Substitutions in a nanobody against a TNase-like protein

The starting design is a 122-residue nanobody (VHH) modelled against a TNase-like domain-containing protein from Euryarchaeota, where it lies across a helical face and the neighbouring strands.

Target sequence: MAKKSCRRTVTHVMDGDTFEVARRIGKFNIIRLANVNAPSKNTKAGMKAMQVLRGMIGGKVVTIRPVGTSYNRIVAEVFADRKSVNKRMRERGYR

Starting nanobody: QVQLQESGGGLVQAGGSLRLSCAASGSISRIIEMGWYRQAPGKEREFVATIFSNGDTLYADSVKGRFTISRDNAKNTVYLQMNSLKPEDTAVYYCAVVARLAGSILRTYYYWGQGTQVTVSS

Numbering is sequential along each chain and follows no antibody scheme. All structures and effects on binding here come from computation, not experiment.

At the centre, binder E33 in CDR1 hydrogen-bonds to target Q51 and forms a salt bridge with target R54, with framework residues Y37, F47 and W112 packed around them. In CDR2, F52 rests on target M47, and L58 lies against target K44, M47 and K48. In CDR3, R107 pairs with target E20, while Y110 spans target H12, V13 and R54. The framework adds salt bridges from E44 to target R88 and R92, and from D61 to target K48. Each mutant is made from, and compared with, the best nanobody so far, called the incumbent.

1. What happens when L58→I and Y59→Q in CDR2 are combined with T108→F in CDR3? The mutant ranks far worse. L58 had fitted against target K44, M47 and K48, whereas Y59 and T108 only grazed target K48 and H12, respectively. The mutant cannot be placed reliably on the target, and no single substitution can be blamed.

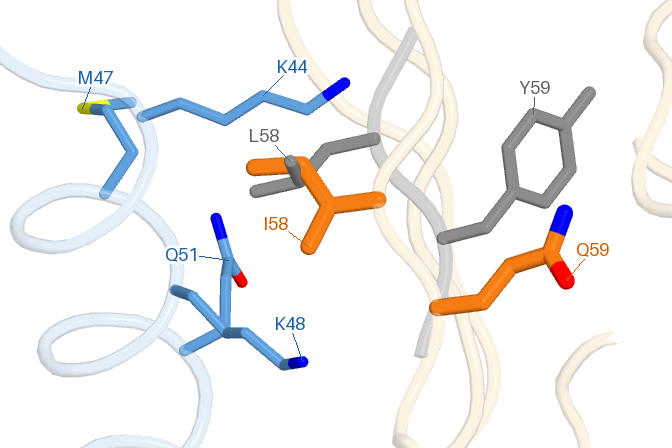
L58→I and Y59→Q near target K44, M47, K48 and Q51, with old side chains gray, new ones orange and target residues blue. Only one of the repeated predictions is pictured each time, with dashes for its possible hydrogen bonds; the text goes by what most predictions agree on, which may be fewer bonds.

2. How does R107→M in CDR3 fare alone? It is predicted to impair binding severely. Methionine is long and flexible like arginine but cannot form the salt bridge to target E20. No dependable binding arrangement emerges, which suggests that this charge pair helps locate the loop.

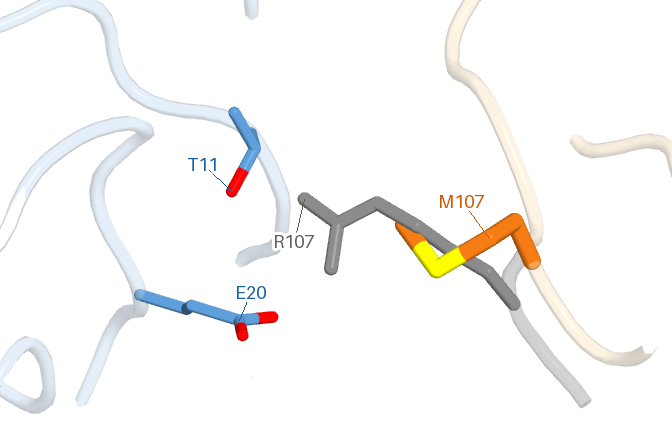
R107→M beside target T11 and E20.

3. What does L58→Q do? The ranking stays about the same, so the starting design remains the incumbent. Glutamine trades leucine's packing against target K44, M47 and K48 for a hydrogen bond to target Q51, apparently an even exchange.

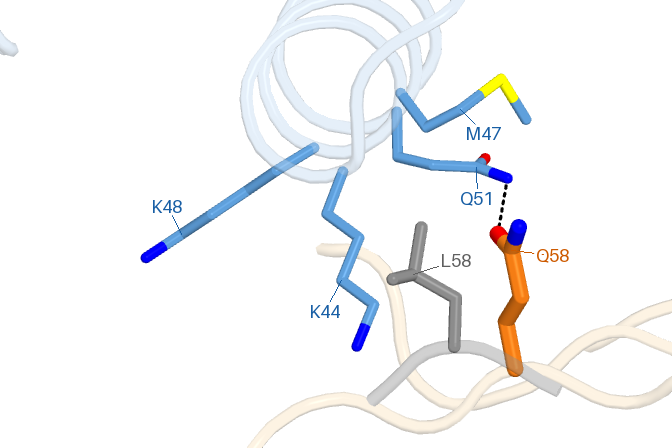
L58→Q among target K44, M47, K48 and Q51.

4. What follows from adding a hydroxyl in CDR2 with F52→Y? This mutant ranks better and becomes the incumbent. The ring still rests on target M47, and the side chain now hydrogen-bonds to target Q51. The likely benefit is a polar contact gained without giving up packing.

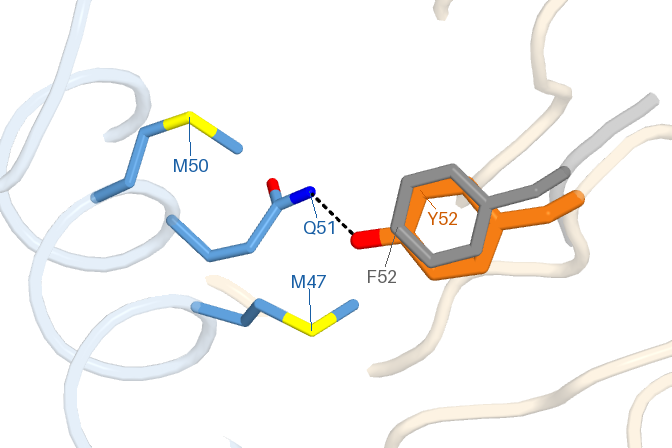
F52→Y beside target M47, M50 and Q51.

5. With Y52 in place, does D56→M in CDR2 matter? Predicted binding is essentially unchanged, and the substitution is not kept. Aspartate had no lasting contact with the target. Methionine reaches target M47, and a backbone hydrogen bond appears between binder Y59 and target K48, yet these additions bring no clear gain.

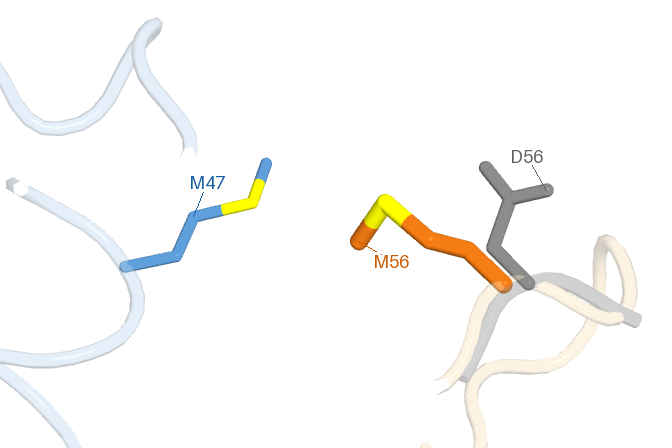
D56→M next to target M47.

6. What if the central acid is shortened by E33→D? The result ranks far worse. Aspartate keeps the salt bridge to target R54 but loses the hydrogen bond to target Q51. Its neighbours adjust too: binder Y37 loses its contacts with target R54 and bonds to the backbone of target Q51, while binder E44 leaves target M56. New packing by binder T50 and Y110 does not compensate. Glutamate's reach seems to matter along with its charge.

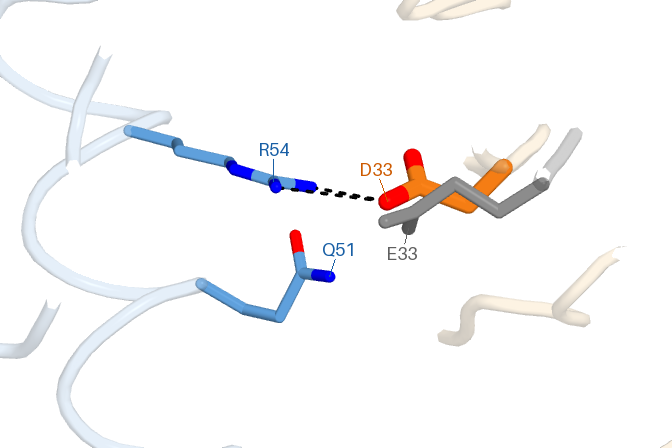
E33→D facing target Q51 and R54.

7. How do T50→S in CDR2 and R107→P and Y110→V in CDR3 act together? They are predicted to impair binding greatly, leaving no trustworthy model of the complex. In the incumbent, T50 only brushes target Q51, and R107 only brushes target T11 and E20. Y110 lies against target H12 and R54 and hydrogen-bonds to R54 and the V13 backbone. Valine's side chain cannot make those bonds, and proline may distort the loop, but the effects cannot be separated.

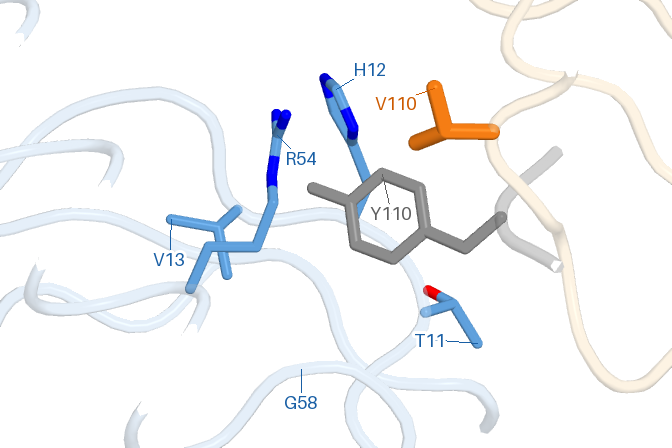
Y110→V with target T11, H12, V13, R54 and G58.

8. What comes of pairing T57→K in CDR2 with Y110→F? The mutant ranks about level with the incumbent, which stays. Position 57 makes no steady contact in either form. Phenylalanine retains only the packing against target R54, while binder W112 exchanges its own contact with R54 for a hydrogen bond to the backbone of target G58. The tyrosine hydroxyl appears dispensable here.

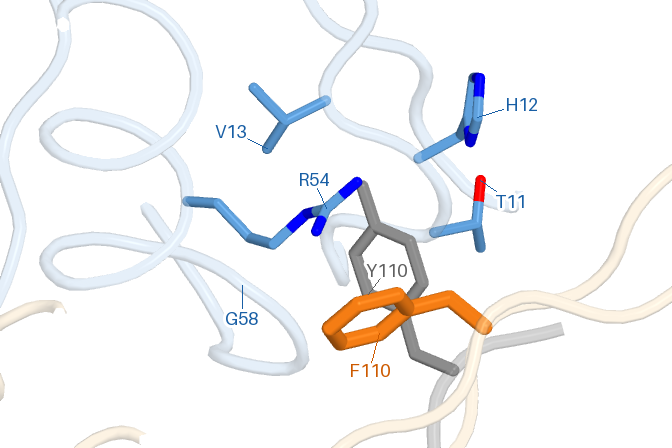
Y110→F with target T11, H12, V13, R54 and G58.

9. Where does a mutant carrying E33→Q, L58→V and T108→N land? It ranks far worse, with no reliable placement. Glutamine removes the charge that paired with target R54, and valine shortens the side chain that lay along target K44, M47 and K48. Either could be costly, and a role for T108, which only grazed target H12, cannot be excluded.

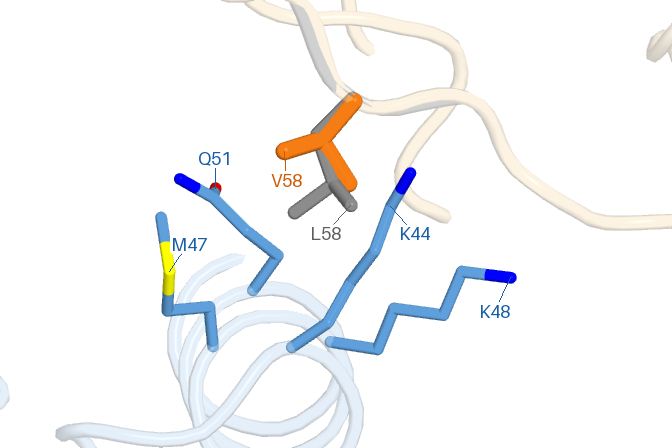
L58→V, laid onto the incumbent's pose, near target K44, M47, K48 and Q51.

10. What is the effect of L58→D alone? Predicted binding is much impaired. Aspartate gives up the packing against target K44, M47 and K48 and hydrogen-bonds to target Q51, as the tolerated glutamine did. Here, however, binder D61 also loses its salt bridge to target K48, and binder Y37 its hydrogen bond to target R54. Despite the nearby lysines, a short, strongly hydrated acid may fit poorly against their hydrocarbon stems and the methionine.

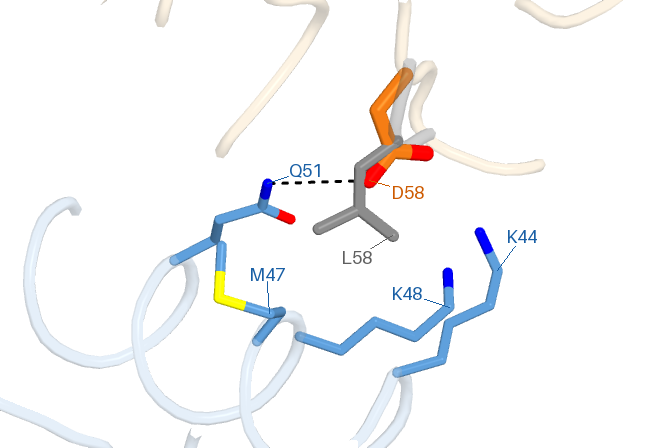
L58→D among target K44, M47, K48 and Q51.

11. What happens with I32→Y, E33→D and Y110→E? The combination ranks far worse, and its position on the target is uncertain. I32 in CDR1 had no steady contact, while Y110 engaged target H12, V13 and R54. Because E33→D was very damaging alone, this says little about an acid at position 110.

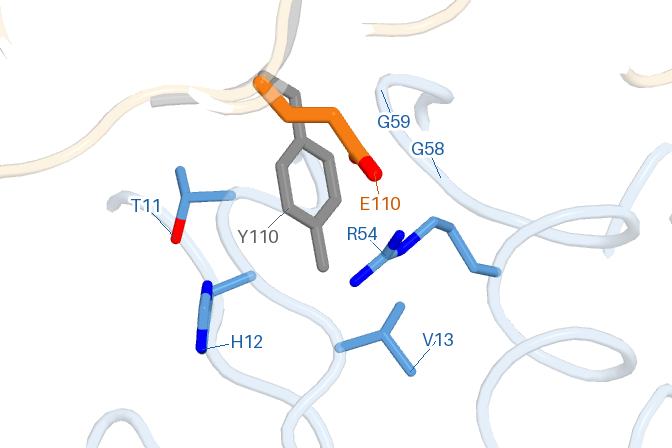
Y110→E, laid onto the incumbent's pose, near target T11, H12, V13 and R54.

12. How does the set D56→S, V98→G and Y110→F compare? It is predicted to improve binding, and all three substitutions enter the incumbent. Position 56 still makes no steady contact, and glycine at 98 in CDR3 loses a glancing one with target R54. F110 lies against target H12 and R54 without tyrosine's hydrogen bonds, while binder R45 gains a bond to the backbone of target R54. The contacts do not clearly explain the gain, and Y110→F brought none in mutant 8.

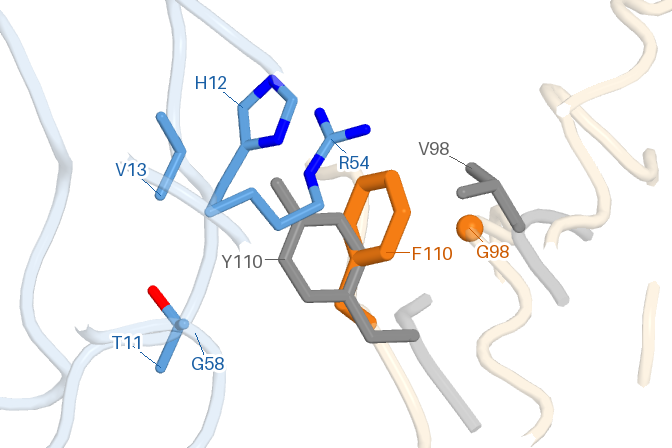
Y110→F and V98→G with target T11, H12, V13, R54 and G58.

13. What do L58→N, T108→F and F110→I do to this incumbent? The mutant ranks far worse and yields no credible complex. All three positions supplied packing: L58 against target K44, M47 and K48, T108 now against target H12, and F110 against target H12 and R54. Reshaping both patches at once may be too disruptive.

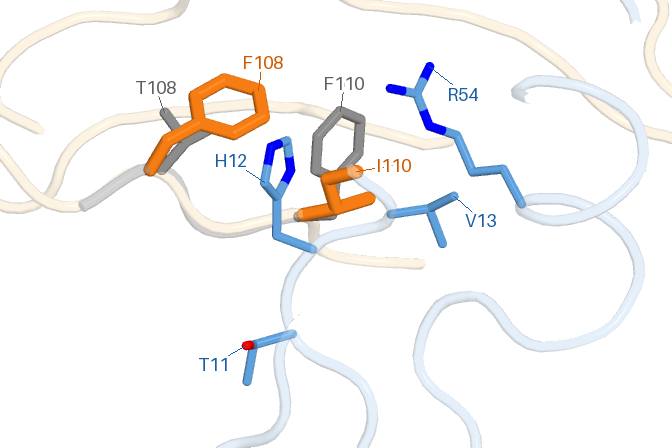
F110→I and T108→F with target T11, H12, V13 and R54.

14. What if consecutive CDR3 residues change through T108→K, Y109→F and F110→Q? Binding is predicted to be heavily impaired, and the nanobody finds no reliable position. Y109 had no steady contact, but its neighbours both lay against target H12. Losing the ring at 110, or adding positive charge in the region of target R54, could be responsible.

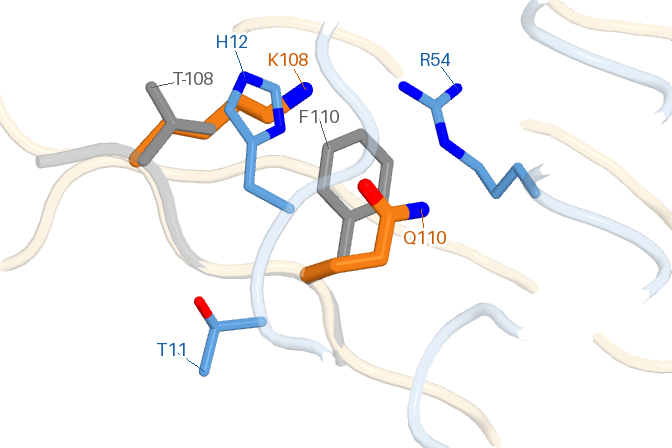
T108→K and F110→Q, laid onto the incumbent's pose, near target T11, H12 and R54.

15. How do L58→E, T108→L and F110→Y fare? Together they rank worse. L108 still meets target H12, and Y110 keeps the ring's packing while adding hydrogen bonds to target R54 and, backbone to backbone, target T11. But E58 only skims target M47 and Q51, and binder E33 loses its bond to Q51. The cost probably arises on the helix.

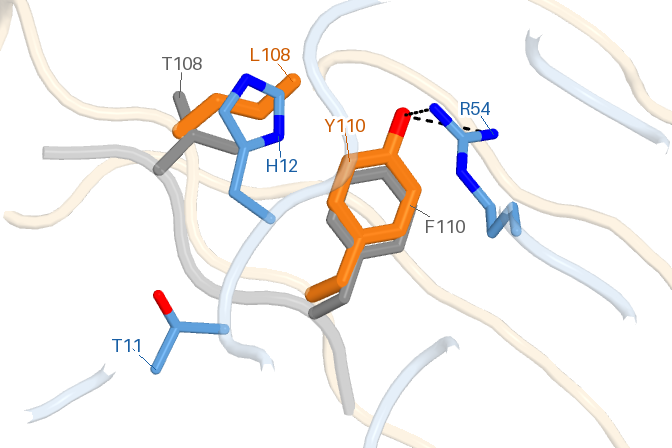
F110→Y and T108→L beside target T11, H12 and R54.

16. What does E33→I do alone? It ranks far worse, with no dependable bound arrangement. A branched hydrocarbon can neither hydrogen-bond to target Q51 nor pair with target R54, which supports reading glutamate as an anchor.

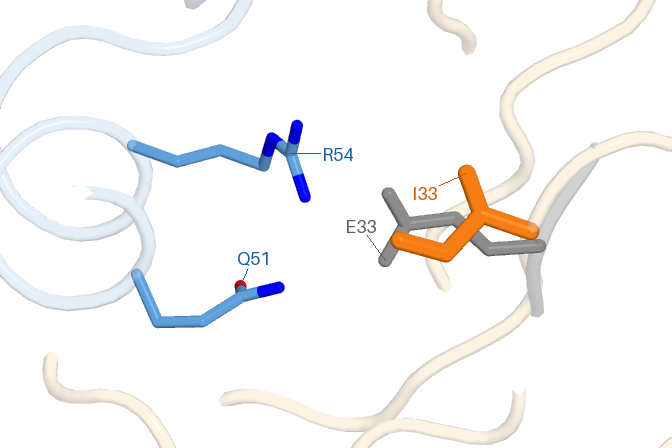
E33→I, laid onto the incumbent's pose, facing target Q51 and R54.

17. What results from Y52→W, Y109→I and F110→S? The ranking hardly moves, and the incumbent stays. W52 covers target M47, but neither it nor binder E33 now bonds to target Q51, and binder R45 loses its bond to the target R54 backbone. I109 just grazes target T11. S110 replaces ring packing with a hydrogen bond to target H12 and a main-chain bond to target T11. Gains may offset losses, and position 110 evidently need not be aromatic.

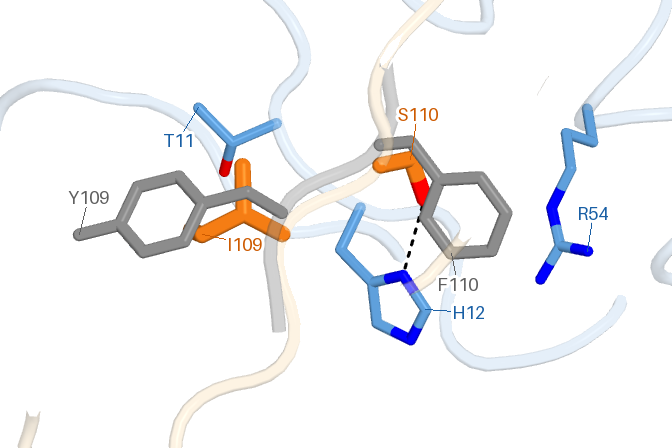
F110→S and Y109→I beside target T11, H12 and R54.

18. What about restoring valine with G98→V alongside F110→D? The pair is predicted to improve binding and gives the new incumbent. V98 touches target H12 and R54 only lightly. D110 nestles against target T11 and H12, hydrogen-bonds to H12 and the backbones of T11 and V13, and forms a salt bridge with target R54. A short acid plausibly suits this polar spot between strand and helix, although neither substitution was tested alone.

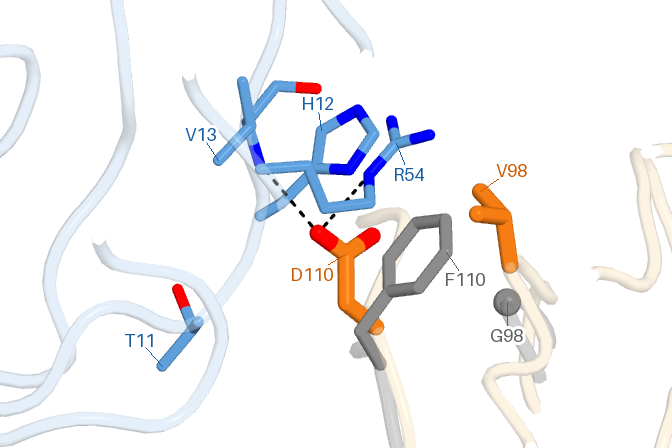
F110→D and G98→V with target T11, H12, V13 and R54.

Mutant 18 is the best design overall and ranks far better than the start, with a confidently predicted interface. Its net substitutions are F52→Y, D56→S and Y110→D.

Final nanobody: QVQLQESGGGLVQAGGSLRLSCAASGSISRIIEMGWYRQAPGKEREFVATIYSNGSTLYADSVKGRFTISRDNAKNTVYLQMNSLKPEDTAVYYCAVVARLAGSILRTYDYWGQGTQVTVSS

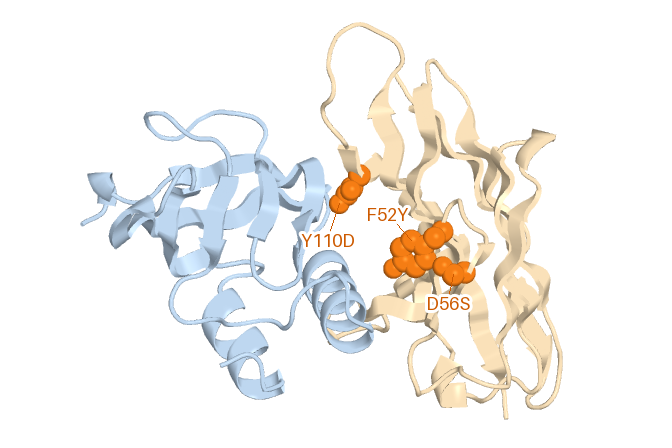
The whole final complex, with the target pale blue, the binder pale orange and side chains that differ from the start as orange spheres.

The predictions favor a binder organized around target Q51 and R54, with glutamate at binder position 33 reaching both and framework Y37, F47 and W112 packed nearby. They favor arginine at 107 opposite target E20 and an aromatic ring at 52 against target M47. Tyrosine ranks above phenylalanine there, although its hydrogen bond to target Q51 is absent from the final model. Leucine suits position 58, with glutamine tolerated. Position 110 accepts tyrosine, phenylalanine or serine in suitable company, and the best design uses aspartate to link the target's T11–V13 strand to R54. The framework salt bridges from E44 and D61 are present in the final model but were never tested by substitution.

The predictions disfavor shortening E33 or making it hydrophobic, replacing R107 with methionine, and putting aspartate, or probably glutamate, at 58. Valine, isoleucine, glutamate and glutamine at 110 appear only in poorly ranked combinations, so they call for caution, though their individual effects remain unknown.